Substitutions in a nanobody designed against Pediococcus RNA polymerase subunit epsilon

The target was DNA-directed RNA polymerase subunit epsilon from Pediococcus, or possibly one domain of it. The site combined a stretch of β-sheet with neighbouring helical and loop segments.

Target sequence: MIFKVLFQTAAESTPKRETTESIYLEAPTKEDAIQLVEDNTDYNIEFVEPLEGKSLEYEQQSVNYKLTKF

Starting nanobody (VHH) sequence: EVQVVESGGGLVQPGGSLRLSCAASGFTPDLVIVSIAWYRQAPGNQHERVAIILNEGITIYRDSVKGRFTISRDNAKNTGYLQMNSLKSEDTAVYYCATTLAPRSDRSNLYYYWGQGTQVTVSS

Predicted starting complex, target first:
């Protein structure tokens, strides 16, 4: 399952819209996606959304779409 | 107008407990709370995130508070809580609640709202 993870980098002192970043990763569950990010980064996760069907297709049309592998 | 109000701070001795509350109001029904987080700032330091609870109840804690702090939320009241046990002097800070909202139709469209903070002081 593909998850979109929105986060702030550890360098940010407070969450802001203009510094919110996203990555895409594959994991069996939302909890597994969260654990992957927690184990491999210092990111402050703000939101995790499963992508499937038309939502996934829409995101994949972006030139910046890339699956993150840890 | 969206409002976020923290409460429950105070002065306690090391080893003591406090329970912080974070109430959010003033948003339209097309917005939902997707997460509630607690940040803290001690004088001379940057803000640091202490804990976050997501809409599904999944929690993430800063390592230094794991096992001592418990974050929870009551969705019916649009309120988050931080139960702080076994408090230490290094927990002394102003604690801020950050409430993240998104439209029901676009859950990736995040809006962040913060309160004015509540002081927690842990002193002998």
């Amino acid at each position: 399952m593909i998850f979109k993870v929105l986060f702030q980098t550890a360098a940010e002192s407070t969450p802001k819209r203009e510094t919110t970043e996203s990555i895409y990763l594959e994991a069996p569950t939302k909890e597994d996606a969260i654990q992957l990010v927690e184990d491999n980064t210092d990111y402050n996760i703000e939101f995790v959304e499963p992508l499937e069907g038309k939502s996934l297709e829409y995101e994949q049309q972006s030139v910046n779409y890339k699956l993150t592998k840890f | 107008e969206v409002q976020v109000v923290e409460s429950g701070g105070g002065l306690v001795q090391p080893g003591g407990s406090l329970r912080l509350s974070c109430a959010a109001s003033g948003f339209t029904p097309d917005l939902v709370i997707v997460s509630i987080a607690w940040y803290r700032q001690a004088p001379g330091n940057q803000h640091e995130r202490v804990a976050i609870i997501l809409n599904e109840g999944i929690t993430i804690y800063r390592d230094s508070v794991k096992g001592r702090f418990t974050i929870s939320r009551d969705n019916a009241k649009n309120t988050g809580y931080l139960q702080m046990n076994s408090l230490k002097s290094e927990d002394t800070a102003v604690y801020y609640c950050a409430t993240t909202l998104a439209p029901r139709s676009d859950r990736s469209n995040l809006y962040y709202y913060w309160g004015q903070g509540t002081q927690v002081t842990v002193s002998s």

All structures and binding outcomes below are computed predictions, with no experimental measurements behind them. Numbering is sequential along each chain and follows no antibody scheme. Residues belong to the binder unless marked as the target's.

In the starting model, CDR3 lay across target P15, K16 and R17 and the target strand residues L6, E46 and F47. CDR2 met the helix bearing target K30, E31 and I34. Framework residues lined the loop around target P15, and framework R49 formed a salt bridge with target E46.

1. The I33D variant was predicted to bind the target about as well as the starting design. In CDR1, I33 had no stable target contact, whereas the aspartate rested against target F47. S108 gained a hydrogen bond to target K4 and the L110 backbone lost one to target R17, changes that may have offset each other. The substitution was not kept.

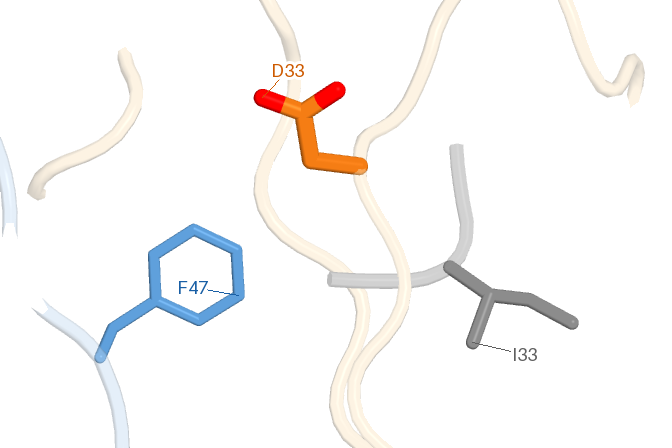
I33D near target F47, with the old binder laid onto the new pose; close-ups show the old side chain in gray, the new one in orange and target residues in blue. Only one of the repeated predictions is pictured each time, with dashes for its possible hydrogen bonds; the text follows the consensus of the predictions, so the two can differ.

2. With L110S, predicted binding came out far weaker than for the starting design. The CDR3 leucine had sat against target L6 and F47, a hydrophobic patch that a small polar serine would probably cover poorly. The variant could not be placed reliably on the target, and leucine was retained.

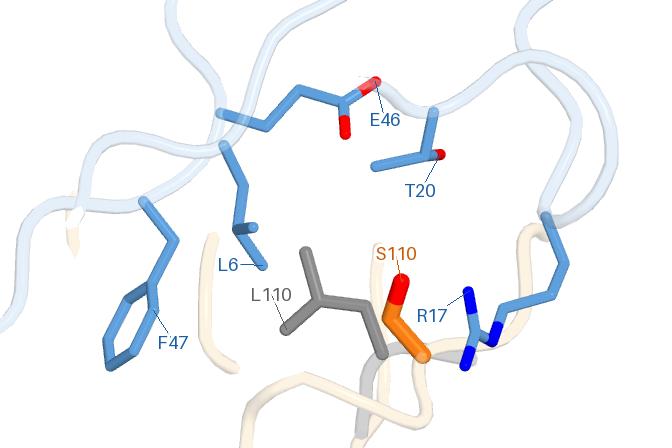
L110S with target L6, R17 and F47.

3. In models of the complex, the Y112I variant bound less favorably than the starting design. In CDR3, Y112 had touched target P15, K16, R17 and E46 and hydrogen-bonded to target T20. Isoleucine reached only target P15 and K16, suggesting that a short branched side chain could not span the surface covered by a ring. New contacts from I52 and W114 apparently did not compensate, and the substitution was dropped.

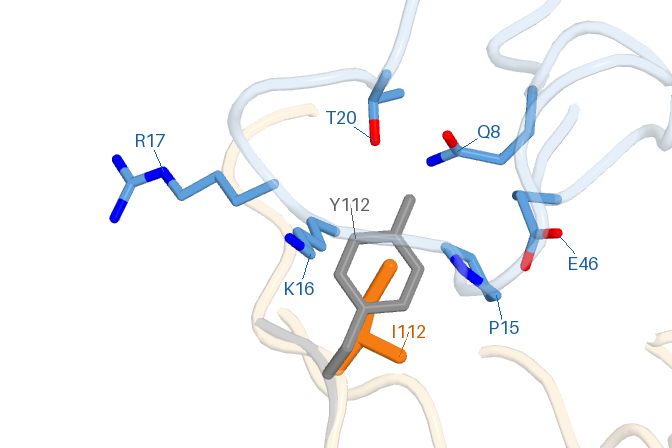
Y112I with target P15, K16, R17, T20 and E46.

4. The predicted consequence of R107L/Y112F was strengthened binding. In CDR3, L107 kept the arginine's contact with target F47, offering that ring an uncharged, hydrophobic partner. F112 preserved the tyrosine's packing without its hydrogen bond to target T20. Elsewhere, I60 reached target E38, and S108 lost its bond to target E49. This trial did not separate the two contributions. The variant became the best design so far.

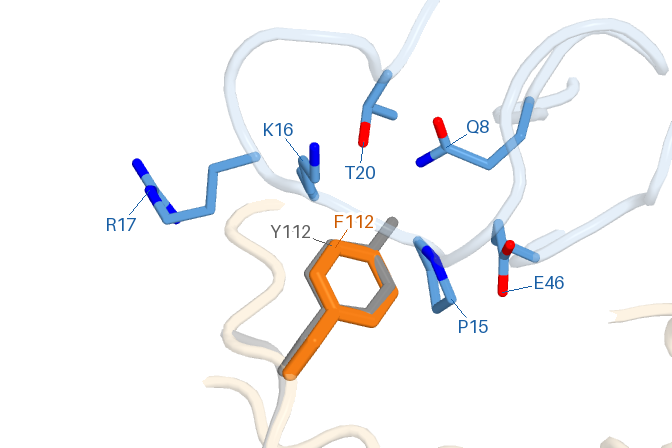
Y112F with target P15, K16, R17, T20 and E46.

5. The computed outcome of L107F/F112H was a loss of binding relative to the best design so far. F107 still touched target F47 but L110 no longer did, perhaps because the larger neighbour displaced it. H112 exchanged packing against target R17 for hydrogen bonds to that residue's backbone and to target E46. Either substitution could have been responsible, and neither was kept.

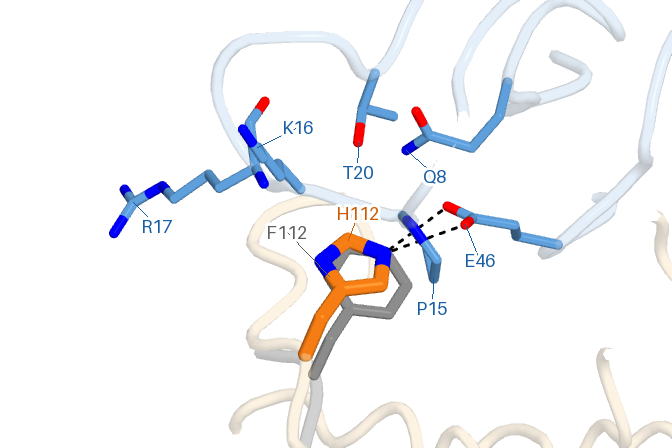
F112H with target P15, K16, R17 and E46.

6. The A98Q variant was predicted to bind the target better than the best design so far. At the base of CDR3, alanine had only grazed target P15. The longer glutamine settled against the proline ring, plausibly filling a gap, although H47 lost contact with target S13. A98Q was carried forward with R107L/Y112F.

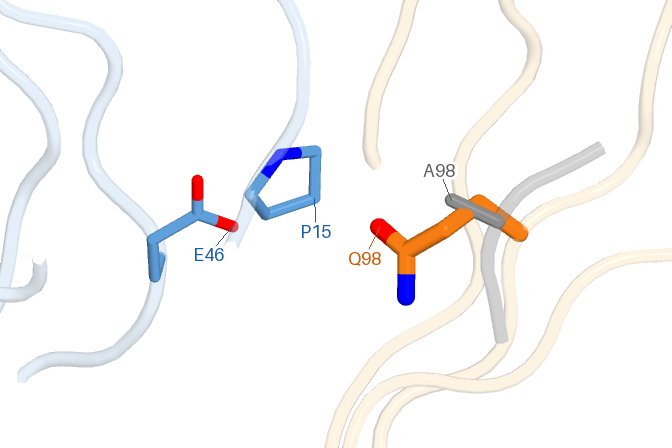
A98Q with target P15 and E46.

7. With F112H alone, modelled binding came out far weaker than for the best design so far. Histidine again hydrogen-bonded to target E46 and gave up packing against target R17. The R49 salt bridge to target E46 and the Q98 contact with target P15 also disappeared. The smaller, polar ring seemed to unsettle its neighbours, and it was not adopted.

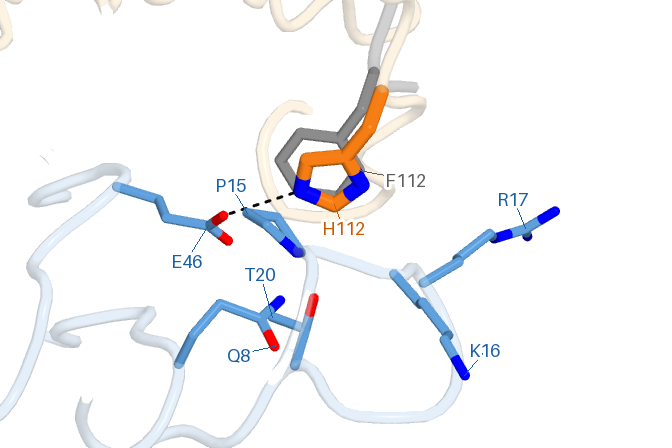
F112H with target P15, K16, R17 and E46.

8. In the modelled complex, the F112N variant bound far less favorably than the best design so far. Asparagine hydrogen-bonded to target Q8 and E46 but reproduced none of the ring's packing. Y39 and Q98 both came away from target P15, and the R49 salt bridge broke. Polar bonds appeared a poor exchange for aromatic surface, and F112 stayed.

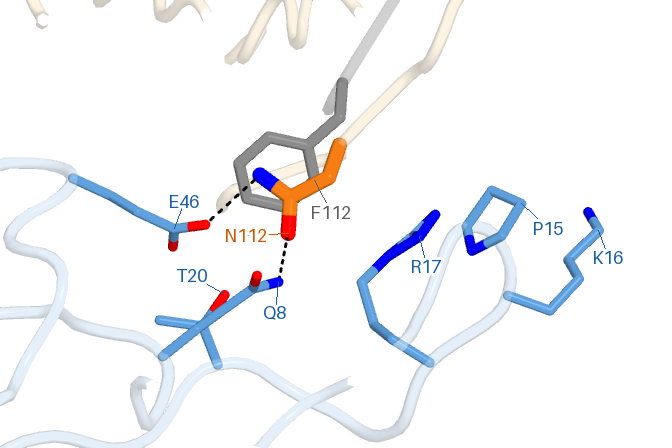
F112N with target Q8, P15, K16, R17 and E46.

9. The expected consequence of S108Y/L110A was greatly weakened binding. In CDR3, S108 had touched target L6, and L110 had covered target L6 and F47. No dependable arrangement emerged for the variant. Shortening the leucine probably uncovered the hydrophobic patch, though crowding by the tyrosine could also have contributed. Both substitutions were discarded.

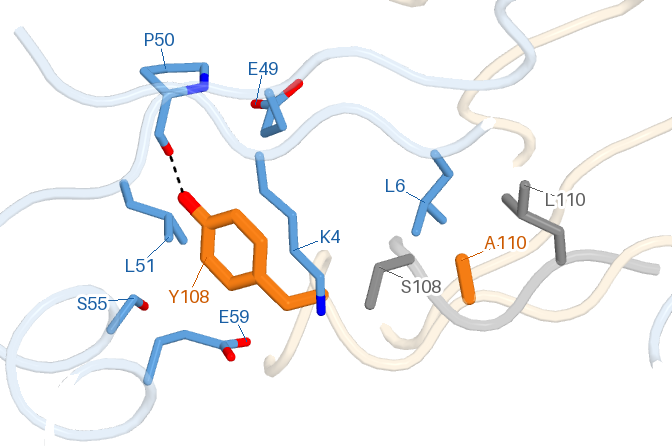
S108Y/L110A with target K4, L6, E49 and nearby residues.

10. The predicted outcome of Y111I was no real change in binding. The CDR3 tyrosine had leaned on target R17, whereas isoleucine made no lasting contact, and the L110 backbone bond to target R17 also lapsed. These interactions therefore seemed to contribute little. The best design so far was unchanged.

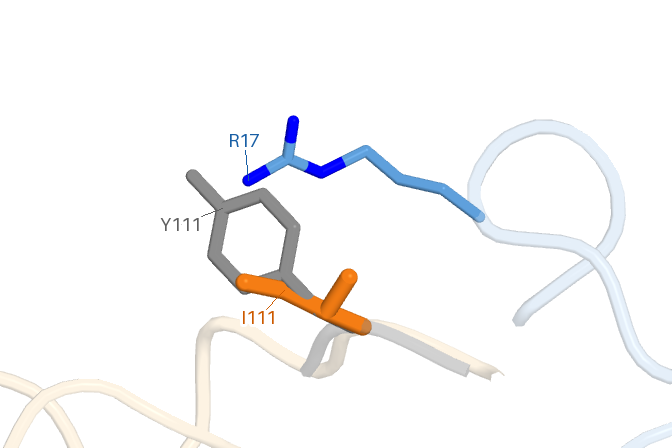
Y111I with target R17.

11. The F112Y variant was predicted to bind the target far worse than the best design so far. The restored tyrosine kept the ring's packing and added hydrogen bonds to target T20 and E46, but R49 lost its salt bridge to target E46. The hydroxyl may have competed with R49 for that carboxylate. Phenylalanine was thus preferred, at least alongside Q98 and L107, and was retained.

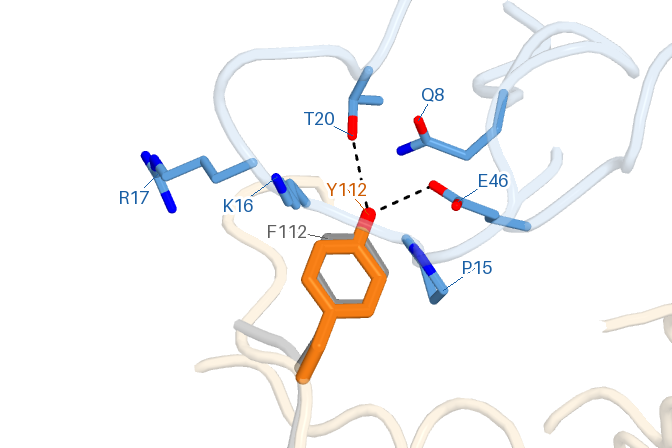
F112Y with target P15, K16, R17, T20 and E46.

12. With S35F, computed binding came out far weaker than for the best design so far. The CDR1 serine had been in only marginal contact with target E46. The variant's position on the target was uncertain, but a bulky nonpolar ring may have lacked room beside that charged residue. Serine was kept.

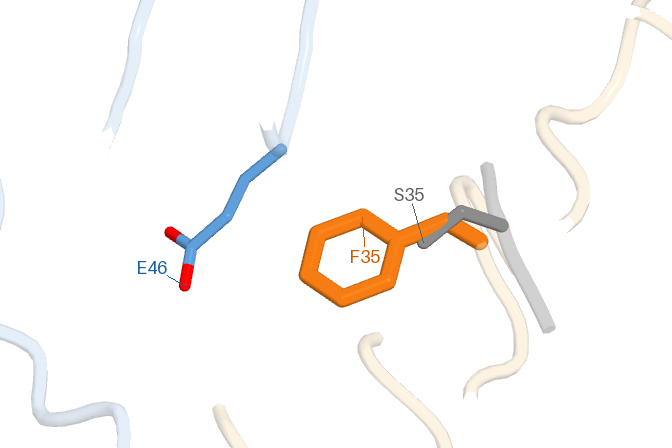
S35F with target E46.

13. In models of the complex, the L54Y/F112L variant bound far less favorably than the best design so far. L54 in CDR2 had lightly brushed target I34 and E46, while F112 had spanned target P15, K16, R17 and E46. Without a reliable structure, added bulk at position 54 could not be distinguished from loss of the ring at 112. The pair was dropped.

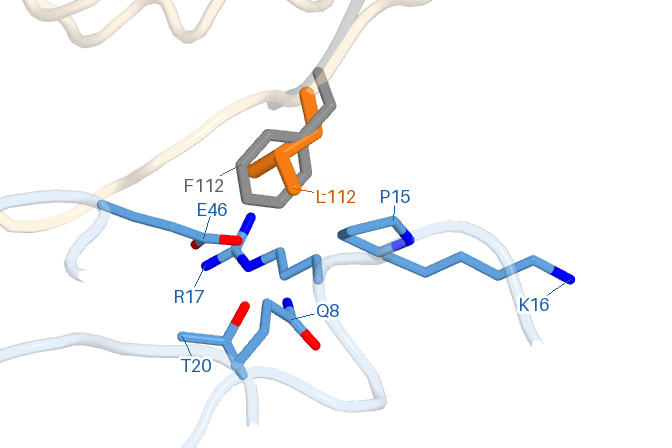
F112L with target P15, K16, R17 and E46.

14. The predicted consequence of F112L alone was greatly weakened binding. Like isoleucine earlier, leucine reached only target P15 and K16. S35, I52 and W114 gained contacts, but the R49 salt bridge and the Q98 contact with target P15 were lost. Hydrophobicity without a flat ring appeared insufficient, and this substitution could by itself have accounted for trial 13. It was not kept.

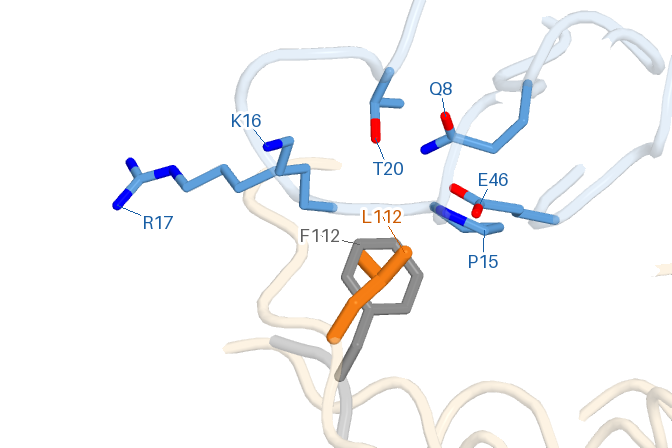
F112L with target P15, K16, R17 and E46.

15. The computed outcome of E56K/F112N was a large loss of binding. E56 in CDR2 had formed a salt bridge with target K30, which a lysine would be expected to repel. However, the variant had no trustworthy placement, and F112N had already been very damaging alone, so the cost of reversing the charge remained unknown. Neither substitution was retained.

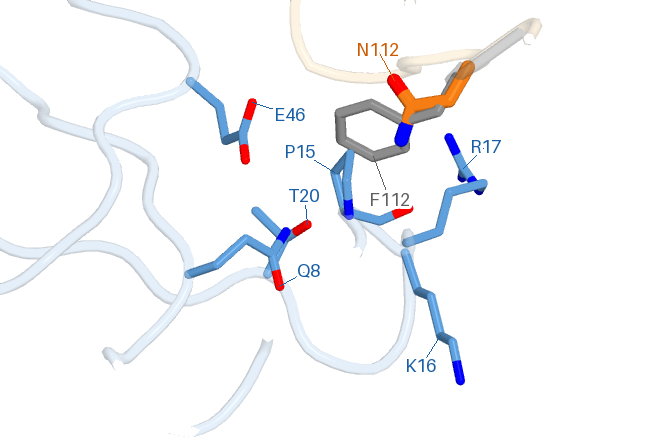
F112N, with the variant laid onto the earlier design's pose, near target P15, K16, R17 and E46.

16. The L110D variant was predicted to bind the target far worse than the best design so far. Aspartate kept the backbone hydrogen bond to target R17 but lost contact with target L6 and F47, a nonpolar surface probably ill suited to a carboxylate. The R49 salt bridge and the Y111 contact with target R17 also went. Leucine stayed.

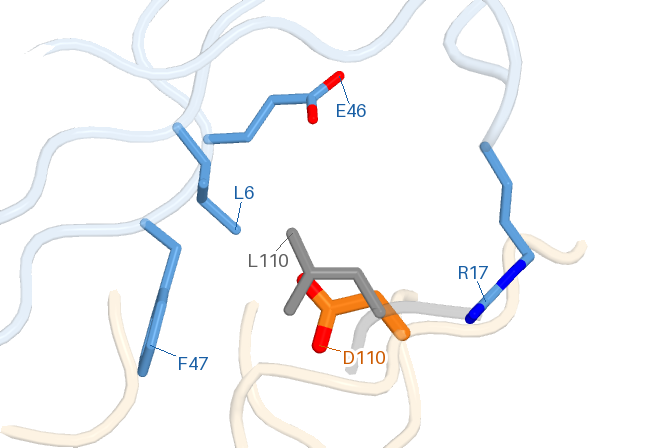
L110D with target L6, R17, E46 and F47.

17. With I33D, predicted binding came out stronger than for the best design so far. Neither side chain at this CDR1 position consistently touched the target. Framework Q46 gained contact with target S13, S108 hydrogen-bonded to target K4, and the L110 backbone bond to target R17 was lost. The same hydrogen-bond exchange had brought no benefit in trial 1, so the contacts did not clearly explain the gain, which seemed to depend on the intervening substitutions. I33D was carried forward.

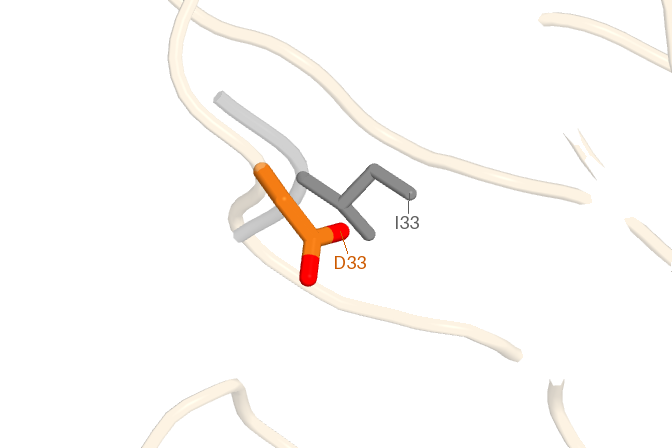
I33D, with no target residue close enough to be drawn.

18. In the modelled complex, the L110I variant bound far less favorably than the best design so far. Isoleucine still touched target L6 and recovered the backbone bond to target R17, but it no longer reached target F47. Elsewhere, E56 added packing against target K30 and Q46 left target S13. Branching nearer the backbone apparently spoiled the fit despite similar size and hydrophobicity, and leucine was retained.

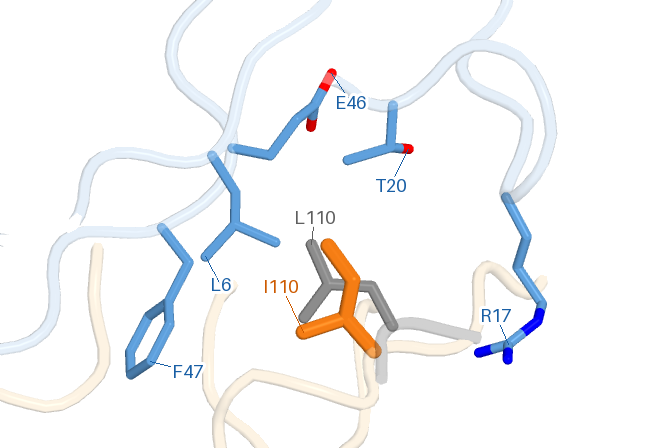
L110I with target L6, R17 and F47.

The best design overall was I33D/A98Q/R107L/Y112F. It was predicted to bind far better than the starting nanobody, and its interface was modelled with confidence.

Final sequence: EVQVVESGGGLVQPGGSLRLSCAASGFTPDLVDVSIAWYRQAPGNQHERVAIILNEGITIYRDSVKGRFTISRDNAKNTGYLQMNSLKSEDTAVYYCQTTLAPRSDLSNLYFYWGQGTQVTVSS

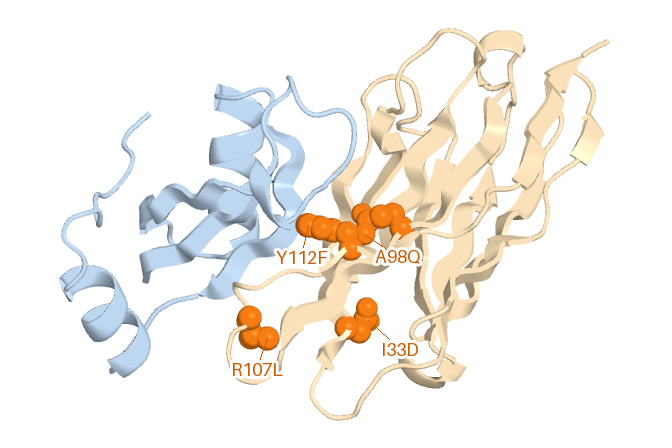
The whole final complex, with the target in pale blue, the binder in pale orange and side chains that differ from the start as orange spheres.

The predictions favored an interface carried by two closely fitted CDR3 side chains: leucine at 110, covering target L6 and F47, and phenylalanine at 112, spanning target P15, K16, R17 and E46. They also favored glutamine at 98 against target P15 and, once the other substitutions were present, aspartate at 33. Leucine at 107 was compatible with target F47 but was never tested alone, while position 111 tolerated isoleucine. The R49 salt bridge to target E46 appeared worth preserving, since it was missing from several of the poorest variants. In CDR2, the final design retained acidic E56 opposite target K30 and hydrophobic I58 and I60 against target I34, although their contributions were not isolated. The predictions disfavored small, polar, charged or β-branched residues at 110, aliphatic or polar replacements at 112 (even the added hydroxyl of tyrosine), and a bulky ring at 35. At 110 and 112, extra hydrogen bonds did not make up for lost packing.